Changes to a nanobody interface on an HTH crp-type domain-containing protein

The target is an HTH crp-type domain-containing protein from Lachnospiraceae, and the binder is a nanobody.

Target sequence: MIEEKELDLFLTDNYKVLSLMNKPCYLVGGTYTSITQKEIADALGFNIMKANSIIKRLIEMGYVHAIEKHRGRYIVTEKAKAIIEKIER

Starting nanobody, numbered sequentially along the chain: QVQLVESGGGLVQAGGSLRLSCAASGFTVSDNGLAWYRQAPGKEREWVAAIQSLGNLTKYADSVKGRFTISRDNAKNTVYLQMNSLKPEDTAVYYCYVNIGRKYWGQGTQVTVSA

Predicted complex (target, then binder):
Amino acid sequence: MIEEKELDLFLTDNYKVLSLMNKPCYLVGGTYTSITQKEIADALGFNIMKANSIIKRLIEMGYVHAIEKHRGRYIVTEKAKAIIEKIER
Amino acid sequence: QVQLVESGGGLVQAGGSLRLSCAASGFTVSDNGLAWYRQAPGKEREWVAAIQSLGNLTKYADSVKGRFTISRDNAKNTVYLQMNSLKPEDTAVYYCYVNIGRKYWGQGTQVTVSA
């Protein structure tokens, strides 16, 4: 069952960004996104400031974490992976 | 001005079919996800189906899965809900919904399914 908050994630640009980020890249210390802010912006036709704003909101929601060691890379959290799996199932 | 206008509701016997339309203006359905909700008398509004602009990803509530199909026509800026094998419990007002910074709802269209 999808809650309203999860459905609104699915319906908005937040989901488009999160879906692109949810492709693992294996590096020392864990699994990271395989895609940068610029690549997200280019893929979705966003300017870089819109992509950045969405990523900041995803961090606020607890769906991604920024990584100091790998500038411009993120970890998609288990919370987000669970919601994505529910939406994409 | 963002506007959603539902149409296509009516009275139908159980086992019948209806197709609802949600005509959108003030934004493009090709760039945004949209959903159908419904509200039966004395009940809370519930989600029915959703379509995302990224890919052709669609989602359905368990109660309608396999019977209802959401689709869109980008040239007409319209989203559809094809409802097959209708049951009396599908009787409700059906609403189109979008969230594009603000939440927008249509006026609703009544669907009545008689036994």

Every structure and every binding effect described here was computed; nothing was measured in a laboratory.

The first design carried the change T28S. Thr28 sits in CDR1 of the binder and had no steady contact with the target. In silico the design performed about as well as the parent, which here was the starting nanobody, so Thr28 was kept. Ser28 made no steady contact either. Serine is a slightly smaller hydroxyl residue than threonine, and at a position that does not meet the target, so small a swap probably had little to act on.

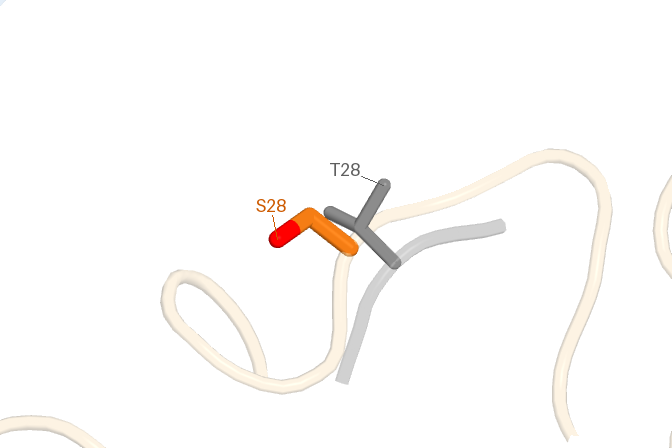
T28S in the binder, with the old side chain in gray and the new one in orange; no target residue lies close enough to be drawn. Here and below, any dashes link polar atoms that lie close in one sampled model; the text follows the consensus of the predictions, so the two can differ.

The next design was L34F, also in CDR1. Leu34 made only slight contact with the target's Leu11, a helix residue. The larger aromatic side chain was predicted to be tolerated, with no clear gain or loss, and the parent stayed as it was. Phe34 touched Leu11 as lightly as leucine had. Elsewhere in the model, Asp31 lost its backbone hydrogen bond to Lys16, Asn99 lost its contact with Thr12, and Lys103 lost its salt bridge with Asp8. Those losses would suggest weaker binding, so the contacts do not explain the even result.

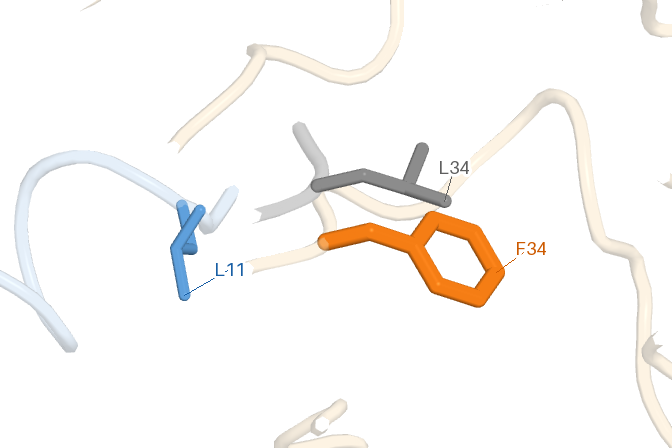
L34F in the binder, near Leu11 of the target.

Y97F changed a residue in CDR3. Tyr97 lay against the target's Asp8 and Leu11 and also hydrogen-bonded to Asp8. The change removes the hydroxyl group and keeps the aromatic ring. This design was predicted to bind more tightly than the parent, and Phe97 was carried forward. The new ring stayed against Leu11 but gave up Asp8. Lys103 lost a salt bridge with Glu4, while the Gln52 side chain gained a hydrogen bond to the backbone of Thr12. A likely reason is that a purely nonpolar ring suits Leu11 well enough to outweigh the lost polar contact.

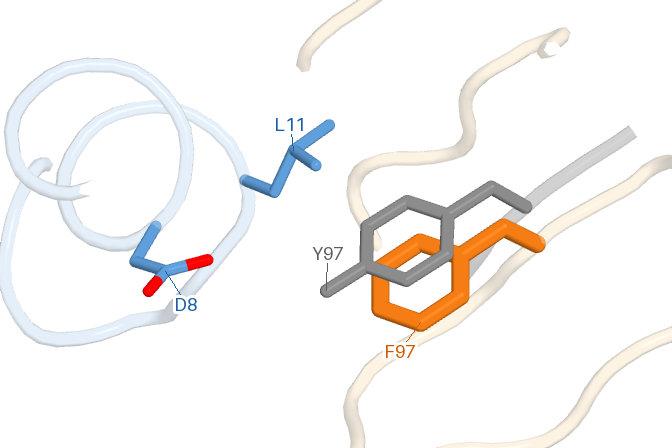
Y97F in the binder, near Asp8 and Leu11 of the target.

L54V shortened a side chain in CDR2. In the new parent, Leu54 rested on the target's Tyr15 and Lys16. The change was predicted to be tolerated, with binding about even, and Leu54 was retained. Val54 kept both neighbors. Lys59 gained a hydrogen bond to the backbone of Lys86, while Gln52 lost its bond to the backbone of Thr12 and Ser53 lost its bond to Lys16. Valine is smaller than leucine but still nonpolar, which may be why the swap cost so little.

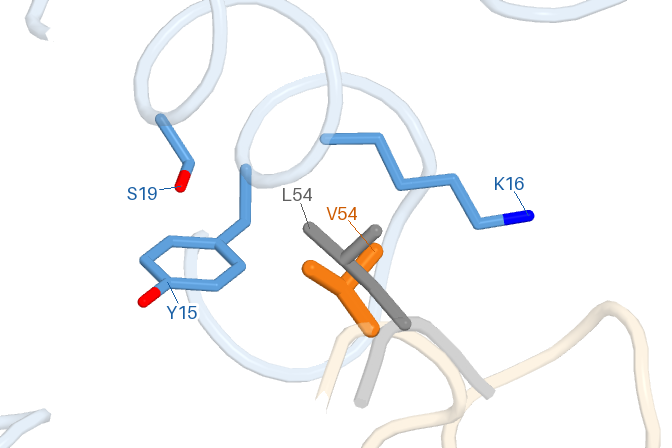
L54V in the binder, near Tyr15, Lys16 and Ser19 of the target.

L54E put an acidic side chain at the same position, where leucine rested on Tyr15 and Lys16. On charge alone, a glutamate might be expected to pair with Lys16. The design was predicted to destabilize the complex severely, and the parent was unchanged. The model no longer placed the binder with confidence, so there are no new contacts to interpret. The opposite charge of Lys16 was evidently not enough; the likelier problem is that glutamate gives up the nonpolar contact that both leucine and valine supplied.

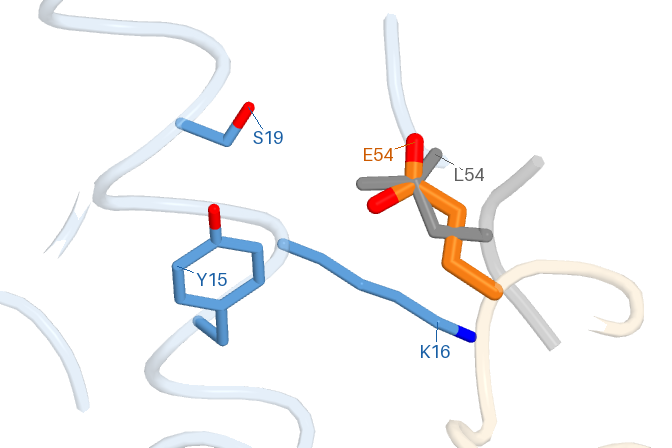
L54E in the binder, near Tyr15, Lys16 and Ser19 of the target.

I51P fell in CDR2, where Ile51 made only light contact with Phe10 and Leu11 of the target. Proline restricts the backbone and lacks the backbone hydrogen that other residues can offer for hydrogen bonding. The design was predicted to be far weaker than its parent, and Ile51 stayed. No dependable binding arrangement emerged. Because the old side chain touched so little of the target, the damage probably came from disturbing the loop itself, not from a lost contact.

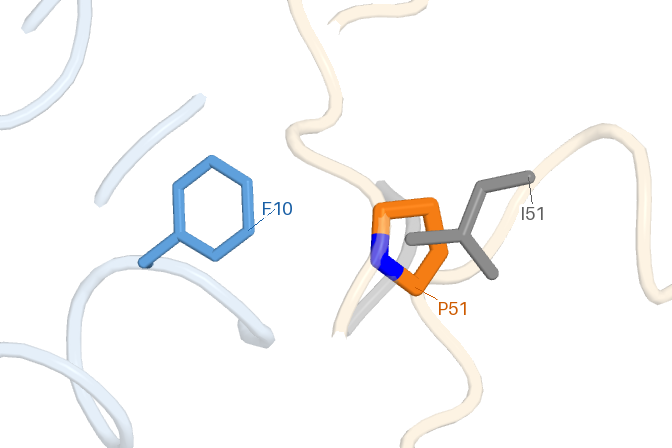
I51P in the binder, near Phe10 of the target.

L34H/S53L/F97M changed three positions together. Leu34 touched Leu11 lightly, the CDR2 residue Ser53 hydrogen-bonded to Lys16, and Phe97 lay against Leu11. The combination was predicted to be strongly damaging, and none of it was carried forward. The binder could not be placed reliably, so no new contacts can be read. Leucine at 53 cannot replace serine's side-chain hydrogen bond, which may have contributed, but the three changes were not separated and none can be singled out.

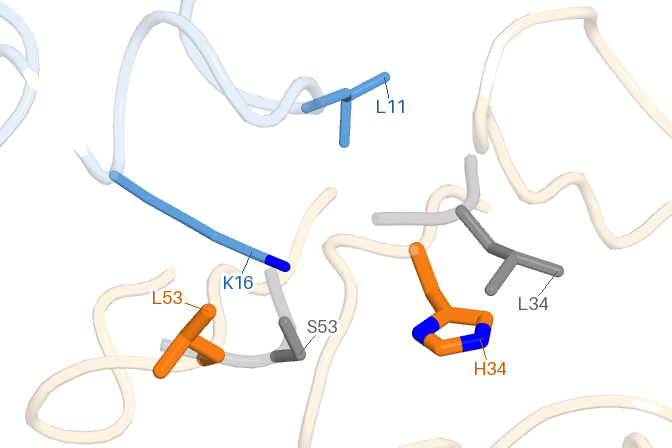
L34H and S53L in the binder, near Leu11 and Lys16 of the target.

L34V/S53Q/F97W revisited the same positions with different chemistry: a smaller nonpolar residue at 34, a longer polar one at 53 and a larger aromatic one at 97. The old contacts were again Leu11 for Leu34 and Phe97, and Lys16 for Ser53. This design underperformed its parent by a wide margin in silico, and the parent was kept. The predicted complex was again too uncertain to interpret. Glutamine can still form hydrogen bonds and tryptophan is still aromatic, so keeping the broad chemical type was not sufficient here. Which change did the harm is unknown.

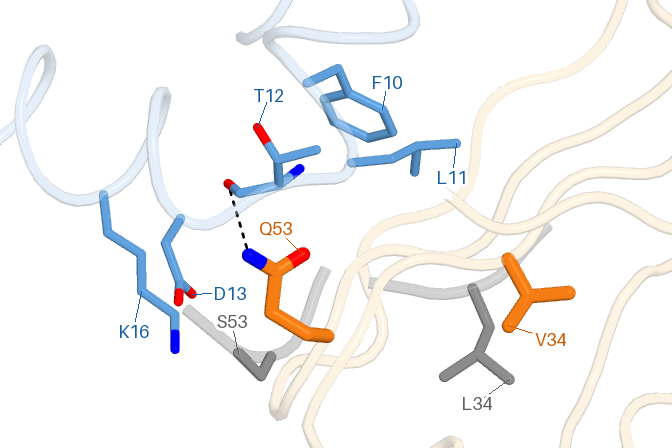
L34V and S53Q in the binder, near Phe10, Leu11, Thr12, Asp13 and Lys16 of the target.

G33W/L54W/L57V joined one CDR1 change to two in CDR2. Gly33 just reached Leu11, Leu54 rested on Tyr15 and Lys16, and Leu57 lay against Phe10 and Tyr15. The design was predicted to bind much more weakly, and all three original residues remained. The model gave no trustworthy placement. Two added tryptophans bring a great deal of bulk, which may have been hard to fit, but the result does not show whether one of them or the shorter valine was responsible.

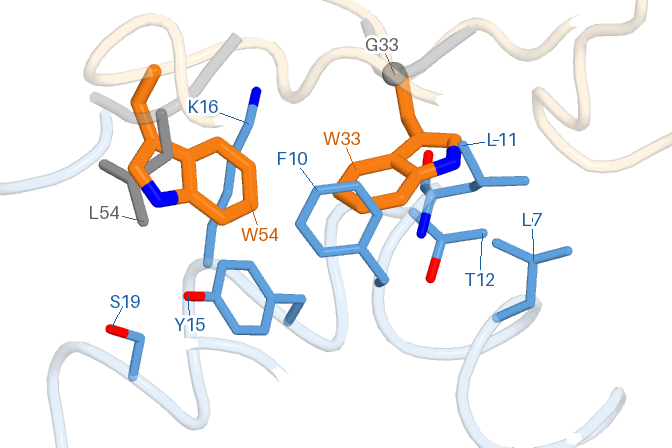
G33W and L54W laid onto the parent's pose, near Leu7, Phe10, Leu11, Thr12, Tyr15, Lys16 and Ser19 of the target.

L34F was then made again, this time in a parent that carried Phe97 instead of Tyr97. Leu34 still made only slight contact with Leu11. Here the change was predicted to be severely damaging, and Leu34 was kept. No confident complex was obtained, whereas the same change had come out about even in the starting nanobody. Its effect therefore appears to depend on the residue at 97, although the contacts do not show why.

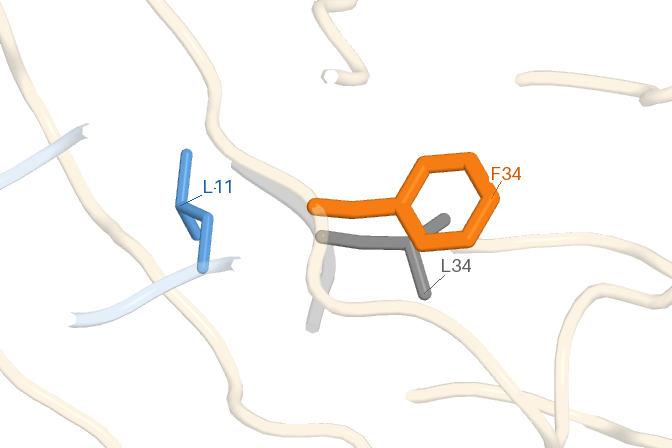
L34F in the binder that carries Phe97, near Leu11 of the target.

A50L/L54V/N99G spanned CDR2 and CDR3. Ala50 sat against Phe10, Leu54 against Tyr15 and Lys16, and Asn99 against Thr12. The set was predicted to destabilize the complex greatly, and the parent was left unaltered. The binding arrangement could not be resolved. L54V had been tolerated by itself in this same parent, so suspicion falls on A50L, N99G or the combination. Leucine may be too large for the place alanine held against Phe10, but this was not tested separately.

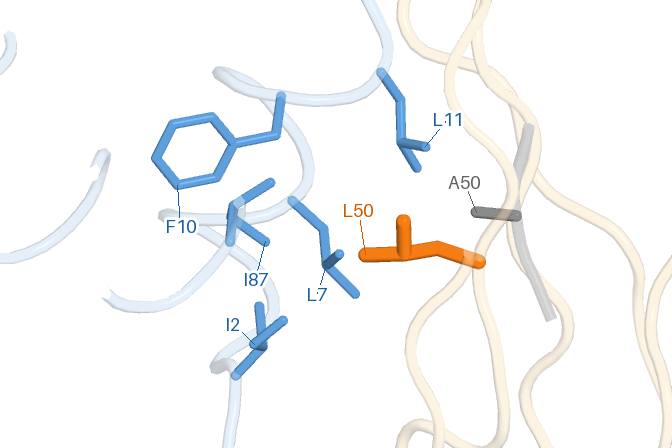
A50L in the binder, near Ile2, Leu7, Phe10, Leu11 and Ile87 of the target.

G33L placed a medium-sized nonpolar side chain in CDR1, where glycine only grazed Leu11. The design was predicted to be far weaker than the parent, and Gly33 stayed. The pose was again uncertain. Thr12, Asp13 and Lys16 lie near this position as well as Leu11, and such polar surroundings probably offer little to a greasy side chain.

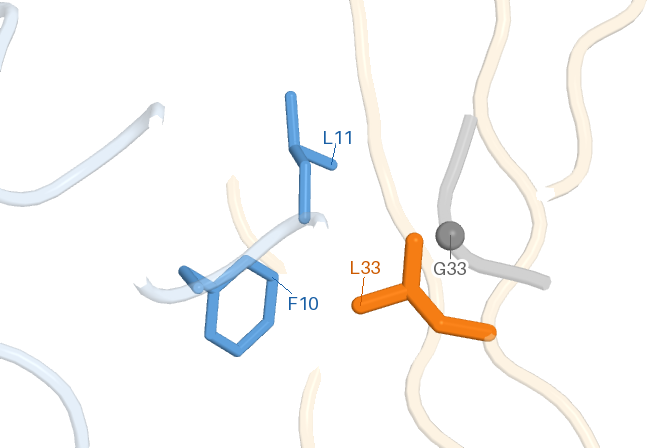
G33L in the binder, near Phe10 and Leu11 of the target.

G33Q put a polar side chain of similar size to leucine at that position, again in place of a glycine that merely brushed Leu11. It outperformed the parent in silico, and Gln33 was carried forward. The new side chain lay against Leu11 and Thr12 and hydrogen-bonded to Lys16. In exchange, Gln52 lost its bond to the backbone of Thr12 and Leu57 lost contact with Tyr15. Since leucine had failed here, polarity seems to matter more than added bulk.

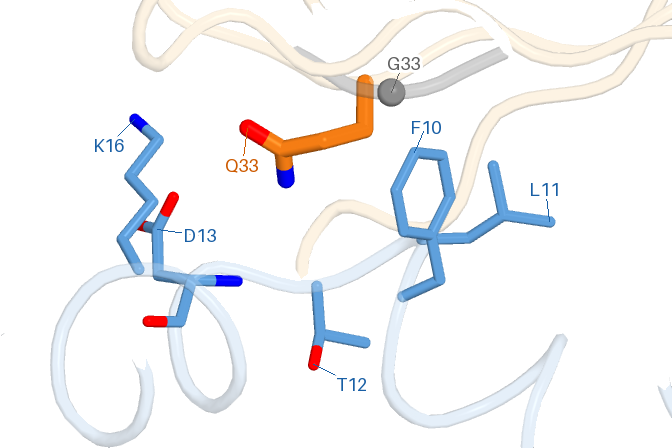
G33Q in the binder, near Phe10, Leu11, Thr12, Asp13 and Lys16 of the target.

L57I exchanged one branched nonpolar residue for another in CDR2, where Leu57 lay against Phe10. The change was predicted to be tolerated, leaving binding essentially level, and the parent kept its leucine. Ile57 made the same contact with Phe10. The two side chains are alike in size and polarity, which fits the result.

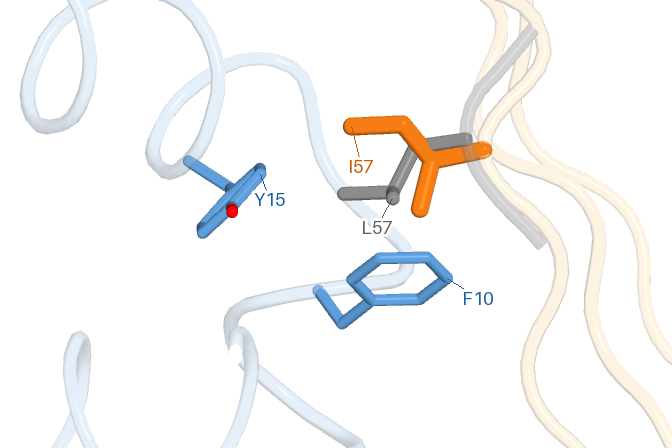
L57I in the binder, near Phe10 and Tyr15 of the target.

L54I made the same kind of exchange at position 54, where leucine now rested on Lys16. Predicted binding was again about equal to the parent's, and Leu54 stayed. Ile54 also rested on Lys16. As with valine, a nonpolar side chain of moderate size appears to be acceptable here.

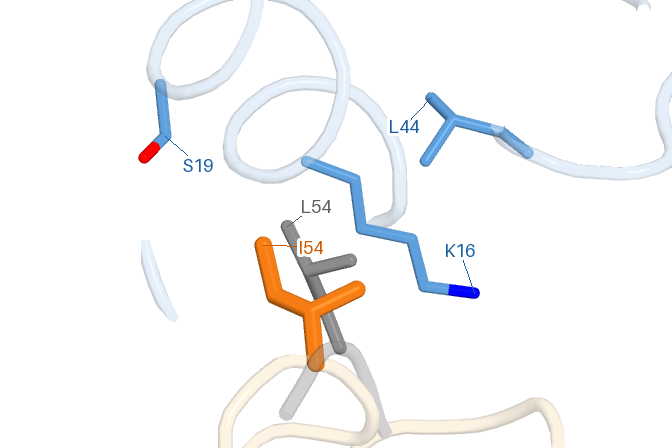
L54I in the binder, near Lys16, Ser19 and Leu44 of the target.

Q33G/T58I/F97Y restored the starting residues at 33 and 97 and added a change in CDR2. Gln33 contacted Leu11, Thr12 and Lys16, Phe97 lay against Leu11, and Thr58 had no steady contact with the target. The design was predicted to bind far more weakly, and the parent was retained. This time the contacts could be read. Gly33 formed a backbone hydrogen bond with Leu11, Tyr97 regained its bond to Asp8, Lys103 formed a salt bridge with Asp8, and Gln52 bonded to the backbone of Thr12 and lay against Lys16. Ile58 had no steady contact. More polar contacts did not mean stronger predicted binding. Undoing two changes that had each helped alone fits the loss, though the share of each change is unresolved.

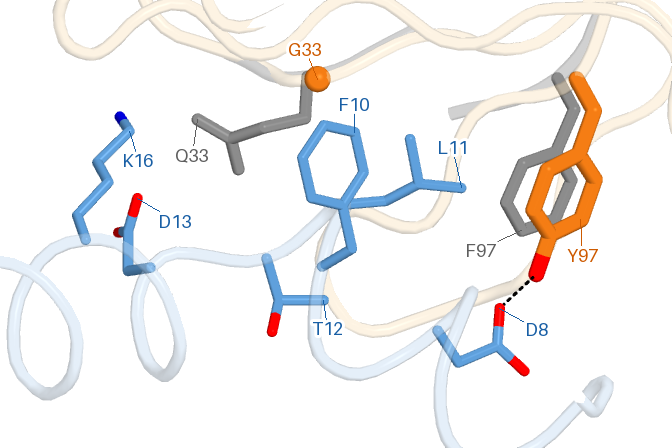
Q33G and F97Y in the binder, near Asp8, Phe10, Leu11, Thr12, Asp13 and Lys16 of the target.

K59L replaced a charged CDR2 residue with a nonpolar one. Lys59 lay along Phe10 and Ile87, and its side chain hydrogen-bonded to the backbone of Ile87. The change was predicted to be advantageous, and Leu59 joined the parent. It touched Ile2, Phe10 and Ile87. Gln52 regained its bond to the backbone of Thr12, and Leu57 gained contact with Glu88. A nonpolar side chain probably matches this greasy patch better than lysine, even at the cost of a hydrogen bond.

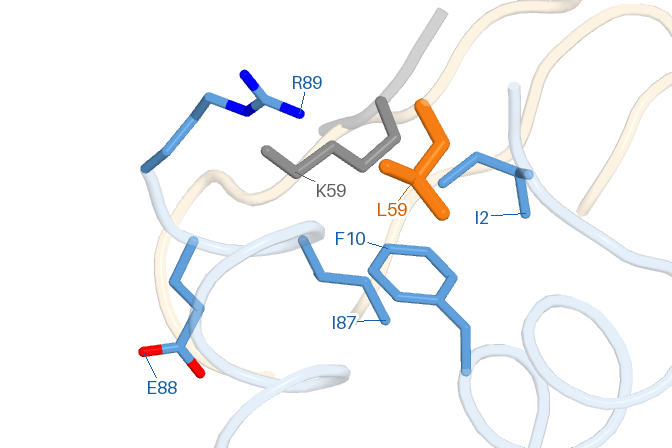
K59L in the binder, near Ile2, Phe10, Ile87, Glu88 and Arg89 of the target.

A35D introduced an acidic residue in CDR1, where the small Ala35 sat against Leu11. The design was predicted to be far weaker than the parent, and Ala35 was kept. The model lost its confident placement of the binder. A negative charge facing a nonpolar leucine is a poor match and probably accounts for much of the harm.

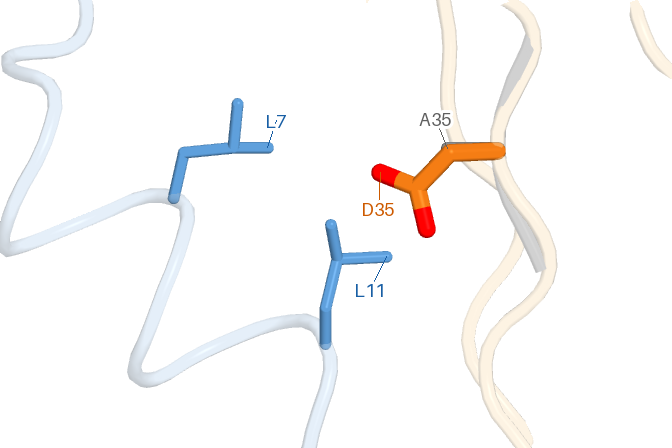
A35D laid onto the parent's pose, near Leu7 and Leu11 of the target.

L54F/L57M/T58I altered three CDR2 positions. Leu54 rested on Lys16, Leu57 lay against Phe10 and Glu88, and Thr58 made slight contact with Phe10. Together the changes were predicted to stabilize the complex relative to the parent, and all three were carried forward. Phe54 reached Lys16, Ser19, Leu20, Lys23 and Leu44, while Met57 touched Phe10, Tyr15 and Glu88. Ile58 met Phe10 as slightly as threonine had. Gln52 lost its bond to the backbone of Thr12 and its contact with Tyr15. The wider reach of Phe54 is a plausible source of the gain, but the changes were not tested apart.

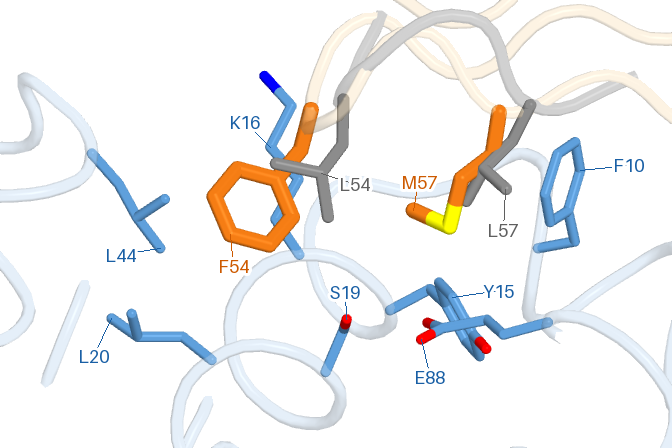
L54F and L57M in the binder, near Phe10, Tyr15, Lys16, Ser19, Leu20, Leu44 and Glu88 of the target.

That last design was the best overall. It carried G33Q, L54F, L57M, T58I, K59L and Y97F, and was predicted to bind far more tightly than the starting nanobody.

Final nanobody: QVQLVESGGGLVQAGGSLRLSCAASGFTVSDNQLAWYRQAPGKEREWVAAIQSFGNMILYADSVKGRFTISRDNAKNTVYLQMNSLKPEDTAVYYCFVNIGRKYWGQGTQVTVSA

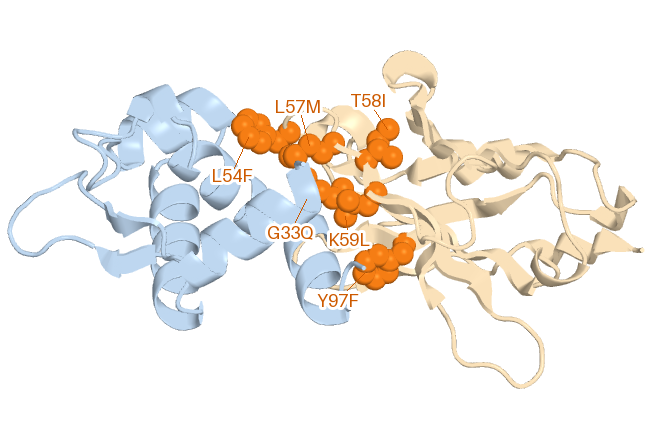
The whole final complex, with the target in pale blue, the binder in pale orange and the side chains that differ from the start shown as orange spheres.

The predictions favor a binder that covers the target's nonpolar helix surface and keeps polar groups for its edges. At 97, phenylalanine against Leu11 was preferred to tyrosine; methionine and tryptophan appeared only in failed combinations. At 59, leucine suited Ile2, Phe10 and Ile87 better than lysine. At 54 the side chain should be nonpolar: valine and isoleucine matched leucine, glutamate failed, and phenylalanine belonged to a successful set. Position 57 also favors nonpolar residues, with isoleucine equal to leucine and methionine part of that same set. The value of isoleucine at 58 remains unclear.

Position 33 wants a polar side chain. Glutamine helped where leucine failed, and in the final model it contacted Leu11 and Thr12 and hydrogen-bonded to Asp13 and to the backbone of Thr12. Ser53 is best left in place, since it still bonded to Lys16 and its replacements appeared only in failed combinations. Ala35 should not become acidic, and proline should be avoided at 51. Leucine is the safer choice at 34, and enlarging Ala50 is a risk not yet tested by itself. One untested concern remains: the binder's Lys65 sits near the target's Arg89, and both are positively charged, so a neutral or acidic residue there would be a reasonable change to model.